The target was the death effector domain (DED) of human caspase-10.

Target sequence: SFREKLLIIDSNLGVQDVENLKFLCIGLVPNKKLEKSSSASDVFEHLLAEDLLSEEDPFFLAELLYIIRQKKLLQHLNC

Starting antibody Fv, numbered sequentially along each chain: VH: QVQLVQSGAEVKKPGASVKVSCKAFGYTFLDHSIHWVRQAPGQGLEWVGWIKPALGVTKYAQKFQGRVTMTRDTSISTAYMELSRLRSDDTAVYYCARQDPLGGGDLLAVWGQGTMVTVSS VL: DIQMTQSPSSVSASVGDRVTIACRASQDIDDMLNWYQQRPGKAPQLLIYAADRLHSGVPSRFSGSGSGTDFTLTINSLQPEDFATYYCQQTYVSRTTFGGGTKLEIK

Folding the sequences together gives this model.
């Protein structure tokens, strides 16, 4: 399922990767929710809730992963 | 020193489009989202949308979906709001405001001076 | 969309009075609410963020309270410069919304 693919991506991201994702999401996700995020999965849930991520439209997440130099993880997304 | 300077007043006919600019000074333009908020004469504040300049990501109020386009030119630290198919009830002052994600809040502490857009037949 | 309802729509008061303005959200927004002051002909100015935190430079006679759906802005000992319109804003979701405003007039 899509959520399983997101978990696989999360398992391949380190602490610095998560901080970089949170930085890129400043201004897109309400700051209080972003500050409370401790994993990539937390960030993904906020992107889903804000309609910035879906199985049909994963391209924004793909761009984020590319920016943080995790290009290999794009293989898990339908793009 | 941080400030937002908007383009001058516009007078338009119904059916036309208007493009308002908002130039940022005194900070790193890419680091903060820019909101657009309008206010019709004698009325309250109405959120139009925001743009995150670094990625060009936008979100619009449902009311404006399909009529508004927000863009930016990062080389000159400027955000734009274009509103099409103008009607007389689009007459308003249009503000840009910088979002600051400070202290657990998403606050709008820095506002442009406003741009009056008048739509009259 | 999250609807923000302010009450009253206007209030008349004298210098030195204490005034309370209410804002109600259509759903639980935690403490993710800001208050703004707008004088005639001017852009809005931030007063309070995160329901109860004063923005830098805002006089201590302003205070905010509330969480969930019910929020209050209180002005103690009104000054002449406080006669303005006040707006609440939810920031719980990125599609932010403002309340309809409360106009504070001199009596």
């Amino acid at each position: 399922s899509f959520r399983e693919k997101l978990l696989i991506i999360d398992s391949n991201l380190g602490v610095q990767d998560v901080e970089n994702l949170k930085f890129l999401c400043i201004g897109l996700v309400p700051n209080k929710k972003l500050e409370k995020s401790s994993s990539a999965s937390d960030v993904f849930e906020h992107l889903l809730a804000e309609d910035l991520l879906s199985e049909e439209d994963p391209f924004f997440l793909a761009e984020l992963l590319y920016i943080i130099r995790q290009k290999k993880l794009l293989q898990h997304l339908n793009c | 020193q941080v400030q937002l300077v908007q383009s001058g007043a516009e007078v338009k006919k119904p059916g036309a489009s208007v493009k308002v600019s908002c130039k940022a000074f005194g900070y790193t333009f890419l680091d903060h989202s820019i909101h657009w908020v309008r206010q019709a004469p004698g009325q309250g504040l109405e959120w139009v949308g925001w743009i995150k300049p670094a990625l060009g990501v936008t979100k619009y109020a449902q009311k404006f979906q399909g009529r508004v386009t927000m863009t930016r030119d990062t080389s000159i630290s400027t955000a734009y709001m274009e509103l099409s198919r103008l009607r007389s009830d689009d007459t308003a002052v249009y503000y840009c405001a910088r979002q600051d994600p400070l202290g657990g809040g998403d606050l709008l502490a820095v506002w442009g001076q406003g741009t009056m857009v008048t739509v009259s037949s | 969309d999250i609807q923000m309802t302010q009450s009253p729509s206007s209030v008349s008061a004298s210098v030195g009075d204490r005034v309370t303005i209410a804002c109600r959200a259509s759903q639980d927004i935690d403490d993710m609410l800001n208050w703004y002051q707008q004088r005639p002909g001017k852009a809005p100015q931030l007063l309070i963020y995160a329901a109860d935190r004063l923005h830098s430079g805002v006089p201590s006679r302003f205070s905010g309270s509330g969480s969930g759906t019910d929020f209050t802005l209180t002005i103690n000992s009104l000054q002449p410069e406080d006669f303005a319109t006040y707006y609440c804003q939810q920031t719980y979701v990125s599609r932010t919304t403002f309340g309809g405003g409360t106009k504070l007039e001199i009596k």

All structures and effects on binding were computed, and none was tested by experiment.

The first mutant was VH W50L + VH P101D + VL D30Y. Originally, W50 lay against target L28, P101 touched target N31 and hydrogen-bonded to it through its backbone, and D30 formed a salt bridge with target K32. The mutant was predicted to stick far worse than the starting design. It had no reliable pose, so the damage could not be traced to any particular contact.

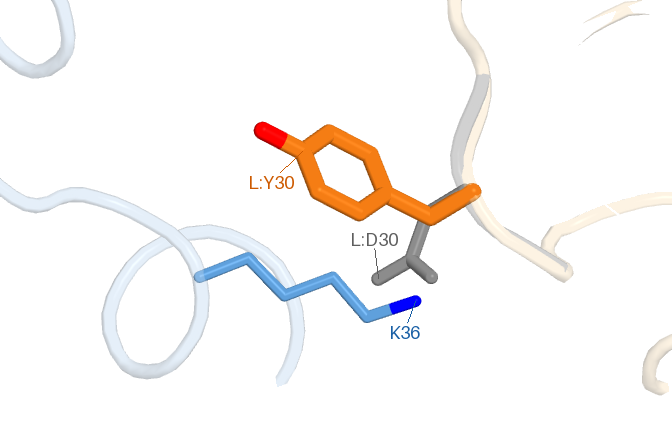
VL D30Y near target K36, with the old binder laid onto the new pose, the old side chain gray, the new one orange and target residues blue. Only one of the repeated predictions is pictured each time, with dashes for its possible hydrogen bonds; only those that persist from model to model count as bonds in the text.

VL D30W changed only that aspartate, the partner of target K32. Predicted binding was weaker than in the starting design, still the current lead. The tryptophan lay against target K33, K36 and H46, but the pose shifted, and VH S33 and W50 lost their holds on target G27 and L28. An acid probably suited this lysine-rich patch better than a bulky ring.

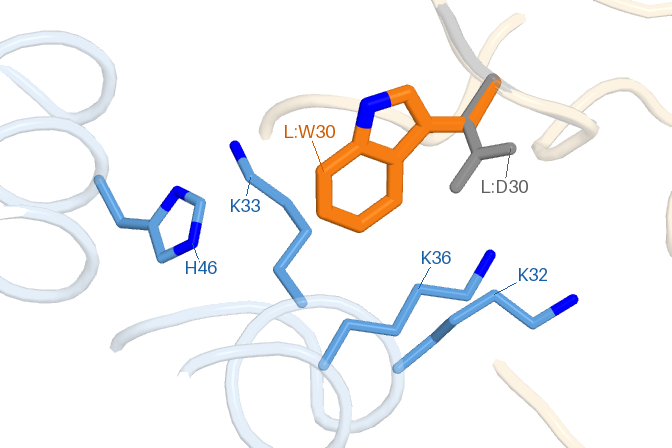
VL D30W with target K32, K33, K36 and H46, the old binder laid onto the new pose.

Next came VH W50V + V57L + G104Y. W50 and V57 had both rested on target L28, while G104 grazed target N31, K32 and E35. The combination worsened modeled binding. L57 reached target L28 and F60, and Y104 made a backbone hydrogen bond with target K32, but V50 only brushed target G27. Losing the large ring may have outweighed the gains.

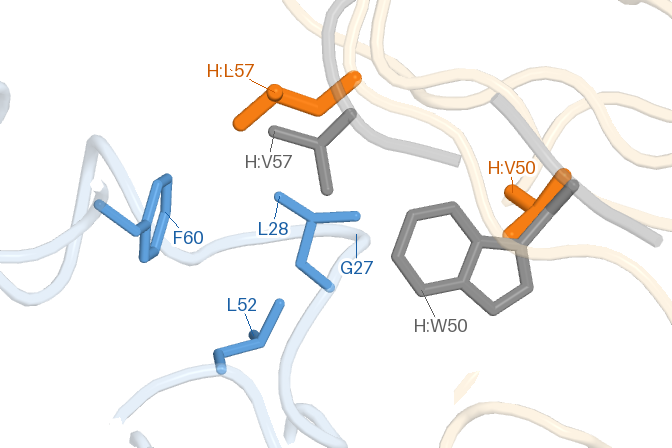
VH W50V + V57L with target G27, L28, L52 and F60.

VH K59Y + VL M32A replaced a lysine that held target E50 by a salt bridge and a hydrogen bond to its backbone, and a methionine that leaned on target K32. This binder was predicted to stick far worse than the current lead. It could not be placed with confidence, and either the lost charge or the lost packing could have been responsible.

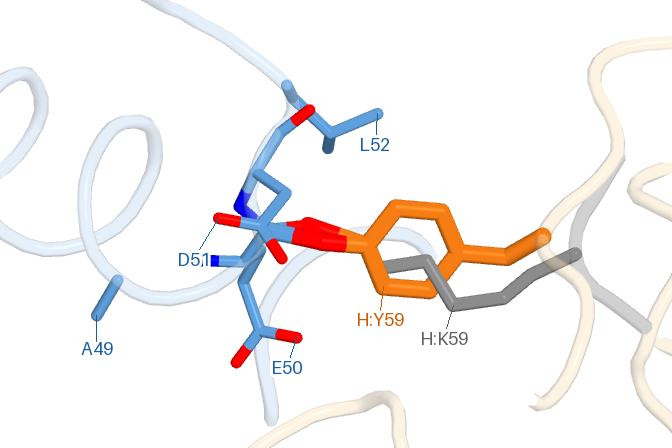
VH K59Y with target A49, E50, D51 and L52.

In VH S33T + K59H, the original serine had hydrogen-bonded to the backbone of target G27, and the lysine had paired with target E50. Computed binding was far weaker than in the current lead, and no dependable pose emerged. Histidine, shorter and mostly neutral, was probably a poor substitute in the salt bridge, though the threonine may also have contributed.

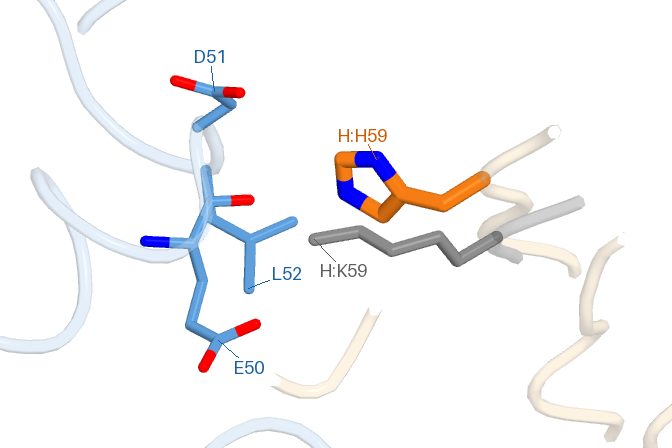
VH K59H with target E50, D51 and L52.

VL T91V exchanged a hydroxyl for a methyl on a residue that only skimmed target P30. It worsened predicted binding. The valine stayed just as peripheral, and VL R95 gained a salt bridge with target D51, so the contacts did not explain the decline.

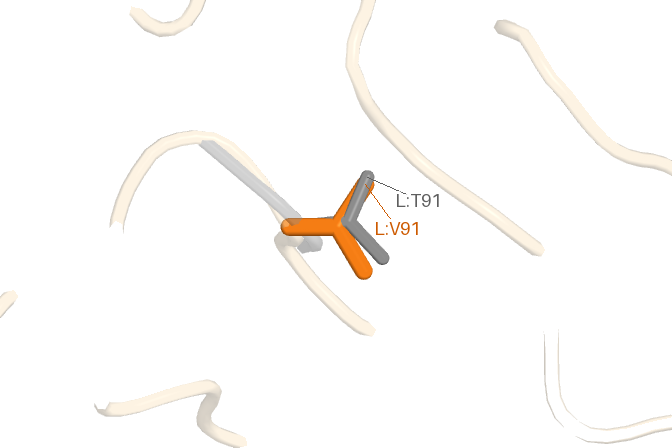
VL T91V, with no target residue close enough to be drawn.

VH K59Y + G105M altered the lysine paired with target E50 and a glycine at the fringe of target N31. The mutant was expected to stick far worse than the current lead, and its pose was uncertain. Every mutant lacking VH K59 had fared this way, which suggested that the charge pair was an anchor, although the lysine was never changed alone.

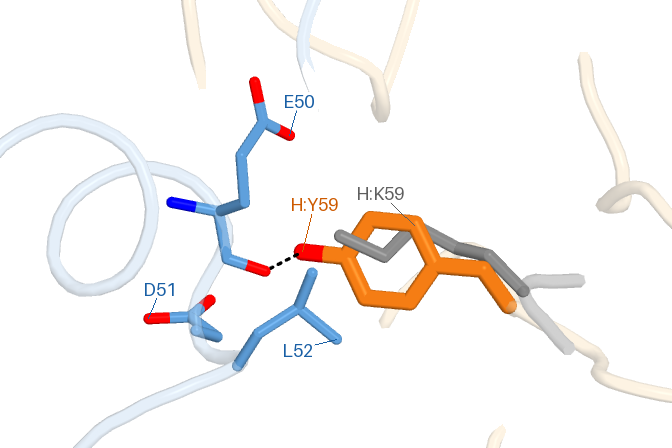
VH K59Y with target E50, D51 and L52.

VH Q99L + P101I + L107A lay entirely in CDR-H3. Q99 had grazed target G27, P101 had packed and hydrogen-bonded with target N31, and L107 had no lasting contact. Predicted binding was stronger, and this mutant became the current lead. I101 lacked the hydrogen bond but touched target I26 as well as N31, and VL M32 gained target P30. L99 remained marginal and A107 made no steady contact. Extra nonpolar packing may have helped, but no single mutation could be credited.

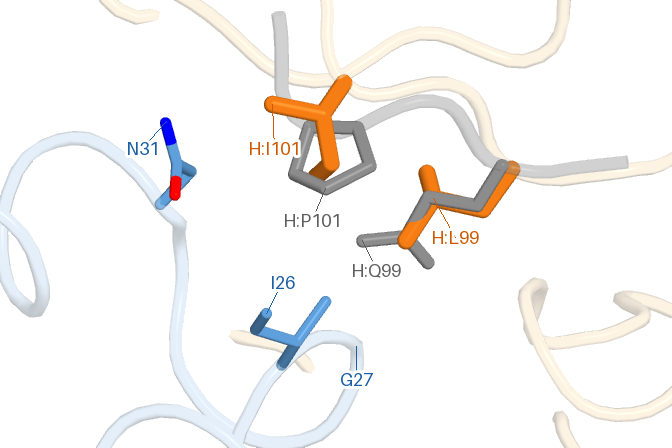
VH Q99L + P101I with target I26, G27 and N31.

VH I101Q put a polar side chain where isoleucine had rested on target I26 and N31. It slightly improved modeled binding and was carried forward. Glutamine kept both contacts, and VL D30 gained a salt bridge with target K36. This partly polar spot apparently did not require a hydrophobic residue.

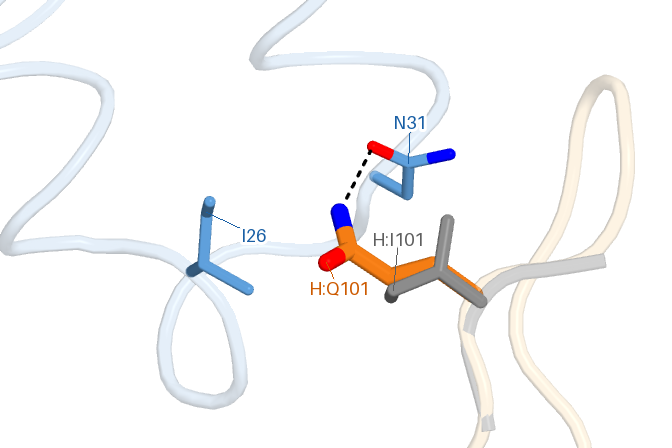
VH I101Q with target I26 and N31.

VH S33N + L55F + Q101P changed the serine on target G27, the leucine on target F60 and the glutamine on target I26 and N31. This binder was predicted to stick about as well as the current lead and was not kept. N33 preserved the serine's contacts, and F55 spread over target F60, E63, L64 and I67. However, P101 had no steady contact and VL D30 lost its bridge to target K32, so gains and losses may have canceled.

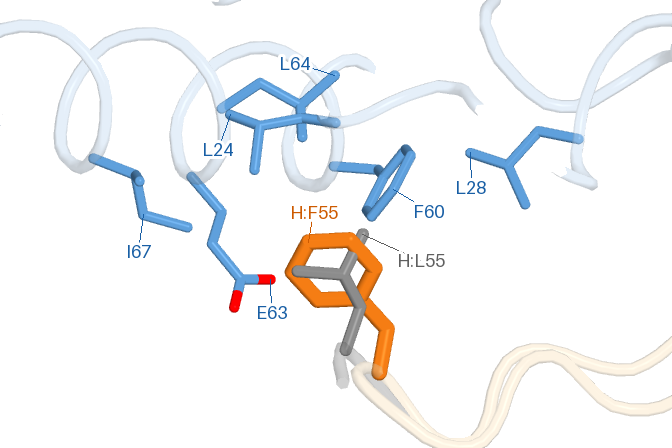
VH L55F with target L24, L28, F60, E63, L64 and I67.

VH L55F + Q101P again replaced the residues on target F60 and on target I26 and N31, leaving VH S33 in place. Computed binding was stronger, and the pair joined the current lead. F55 covered target L24, F60, E63, L64 and I67, while P101 met target I26 and N31. The backbones of VH L102 and G105 hydrogen-bonded to target N31, and that of VH G104 to target E35. The ring probably filled a largely hydrophobic helical surface, and proline may have steadied the loop. Comparison with the previous mutant marked S33N as unfavorable in this setting.

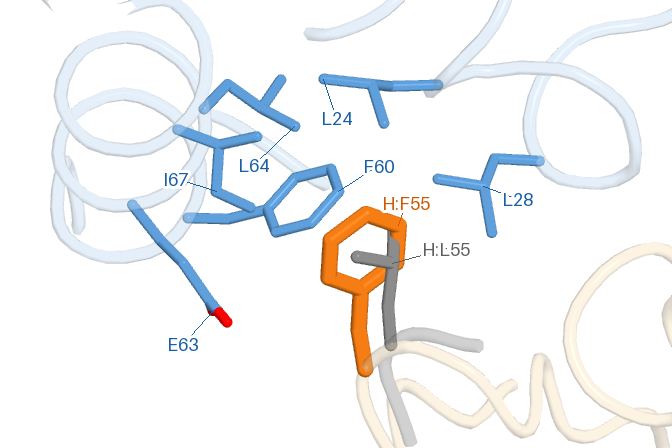
VH L55F with target L24, L28, F60, E63, L64 and I67.

VH P101L, at the proline touching target I26 and N31, worsened predicted binding. Leucine retained both contacts, but the hydrogen bond from VH L102 to target N31 and the salt bridge from VH K59 to target E50 disappeared. Proline's value therefore seemed to lie in restricting the loop's shape.

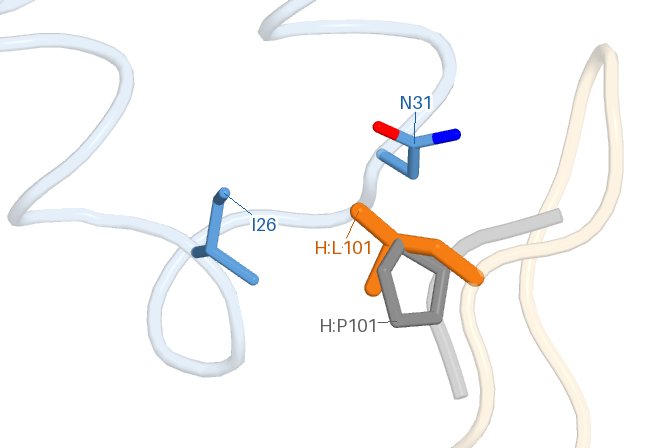
VH P101L with target I26 and N31.

VH F55L + L99Q restored two starting residues, where F55 had covered the patch around target F60 and L99 had settled against target G27. The mutant was predicted to stick far worse than the current lead. L55 reached only F60, Q99 hardly met G27, and VH P101 came away from target I26 and N31. Reduced nonpolar packing was a likely cause, though the two mutations could not be separated.

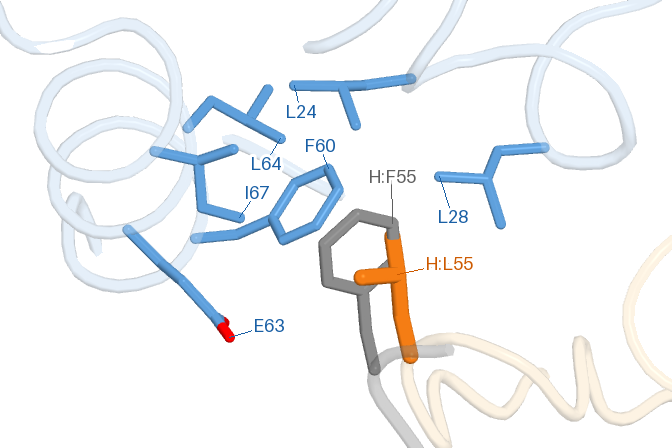
VH F55L with target L24, L28, F60, E63, L64 and I67.

In VH V57K + VH L99I + VL S94N, the valine had touched target F60, the leucine had touched target G27, and the serine had hydrogen-bonded to target E50. Modeled binding was weaker than in the current lead. K57 stayed on F60, but I99 only brushed target N31. N94 gained target G27 and L28 while holding E50 through its backbone alone, and VH K59 lost its salt bridge. A looser grip on target E50 may have been part of the cost.

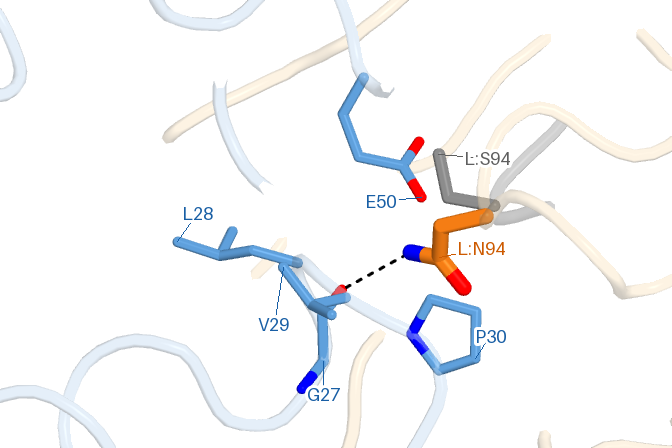
VL S94N with target G27, L28, V29, P30 and E50.

VH F55L + G103L + G105S replaced the ring on the target F60 patch, a glycine grazing target E35 and a glycine whose backbone bonded to target N31. Together they greatly worsened predicted binding. L55 again held only F60, and neither L103 nor S105 kept a steady contact. The smaller footprint probably hurt, and side chains may have disturbed the glycine-rich loop.

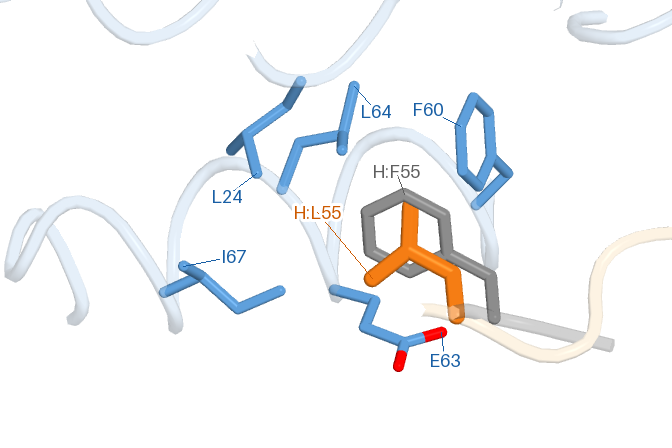
VH F55L with target L24, F60, E63, L64 and I67.

VH F55M changed only the phenylalanine lying across target L24, F60, E63, L64 and I67. This binder was expected to stick slightly worse than the current lead. Methionine kept all of these except L24, and VH S33 lost its hydrogen bond to target G27. A long, flexible side chain seemed to supply much of the ring's reach, which leucine had not.

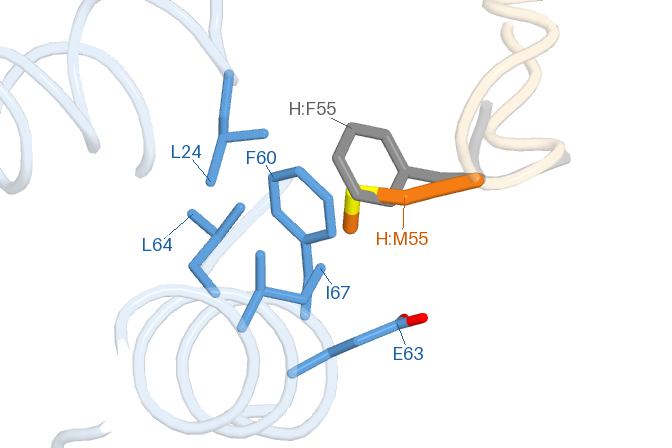
VH F55M with target L24, F60, E63, L64 and I67.

VH F55L + L99K altered the same ring and the leucine resting on target G27. Computed binding was far weaker than in the current lead. L55 retreated to target F60, and K99 merely skirted target G27, V29, P30 and N31. Placing a charge beside this uncharged stretch may have compounded the lost packing.

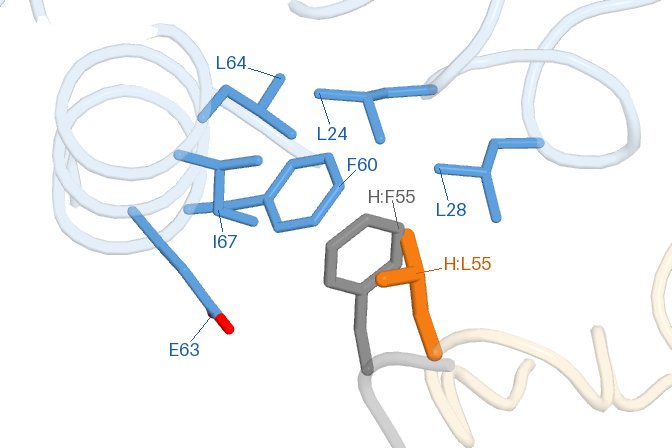
VH F55L with target L24, L28, F60, E63, L64 and I67.

VL M32D put an acid where methionine had lain along target P30, K32 and K33. It greatly worsened predicted binding. The aspartate formed a salt bridge with K32, but the methionine's packing vanished, as did that of VH P101 on target I26 and N31. Lysines have long hydrocarbon stems, and covering these and the neighboring proline apparently mattered more here than pairing a charge.

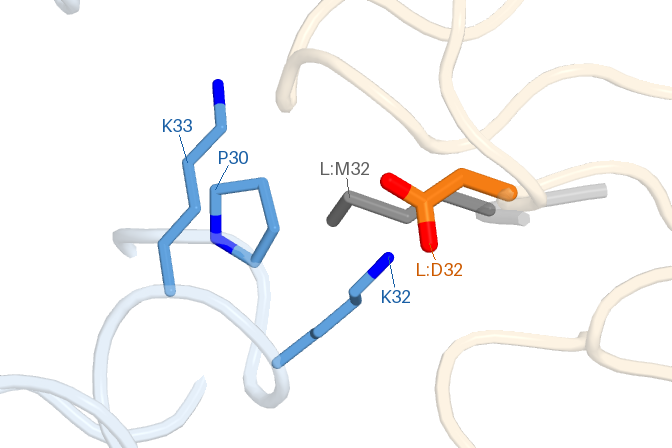
VL M32D with target P30, K32 and K33.

VH P53A + G105S changed a proline with no lasting target contact and the glycine whose backbone bonded to target N31. The mutant was predicted to stick worse than the current lead. S105 kept that bond and A53 still made no steady contact, yet VH S33 and L99 lost their holds on target G27. An indirect change in loop shape was plausible, from either mutation.

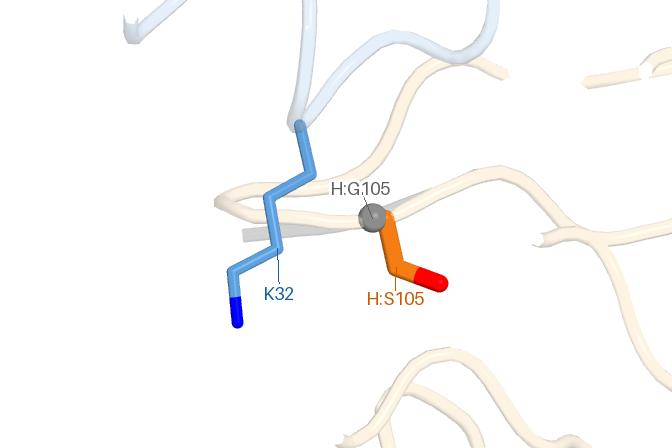
VH G105S with target K32.

The best design overall was the lead established by VH L55F + Q101P. With position 101 back at proline, it differed from the start by VH L55F + Q99L + L107A. It was predicted to bind far better than the starting design, and its interface was modeled with confidence.

Final sequence: VH: QVQLVQSGAEVKKPGASVKVSCKAFGYTFLDHSIHWVRQAPGQGLEWVGWIKPAFGVTKYAQKFQGRVTMTRDTSISTAYMELSRLRSDDTAVYYCARLDPLGGGDALAVWGQGTMVTVSS VL: DIQMTQSPSSVSASVGDRVTIACRASQDIDDMLNWYQQRPGKAPQLLIYAADRLHSGVPSRFSGSGSGTDFTLTINSLQPEDFATYYCQQTYVSRTTFGGGTKLEIK

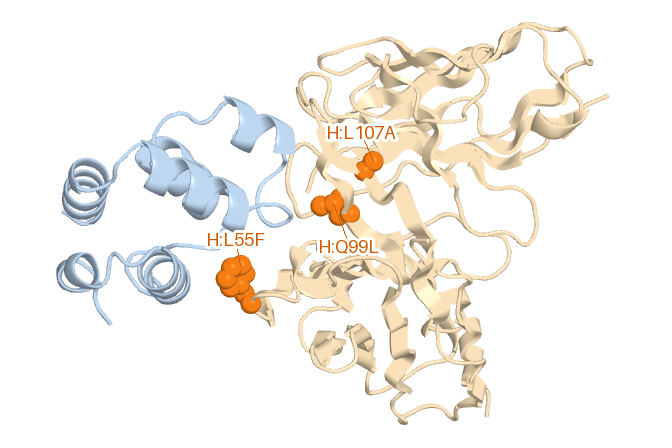
The whole final complex, with the target pale blue, the binder pale orange and the side chains that differ from the start as orange spheres.

The predictions favored a large hydrophobic side chain at VH 55, spanning target L24, F60, E63, L64 and I67. Phenylalanine did best, methionine came close, and leucine covered too little. Around target I26, G27 and L28, they favored a small serine at VH 33, and the best design also held VH W50, K52 and L99 there. Near target N31 and E35, they favored proline at VH 101 in the final setting, with the following glycine-rich loop free to hydrogen-bond through its backbone.

Charge pairs were favored at particular sites: VH K59 against target E50, supported by the hydroxyl of VL S94, and VL D30, alongside D31, against target K32. Just beside these acids, VL 32 did better with methionine's nonpolar packing, while VL Y92 also lay on target K33. The predictions argued against an acid at VL 32, a bulky aromatic at VL 30 and valine at VL 91. On the less direct evidence of combined mutations, they also disfavored removing VH K59, shrinking VH W50 and adding side chains to the CDR-H3 glycines.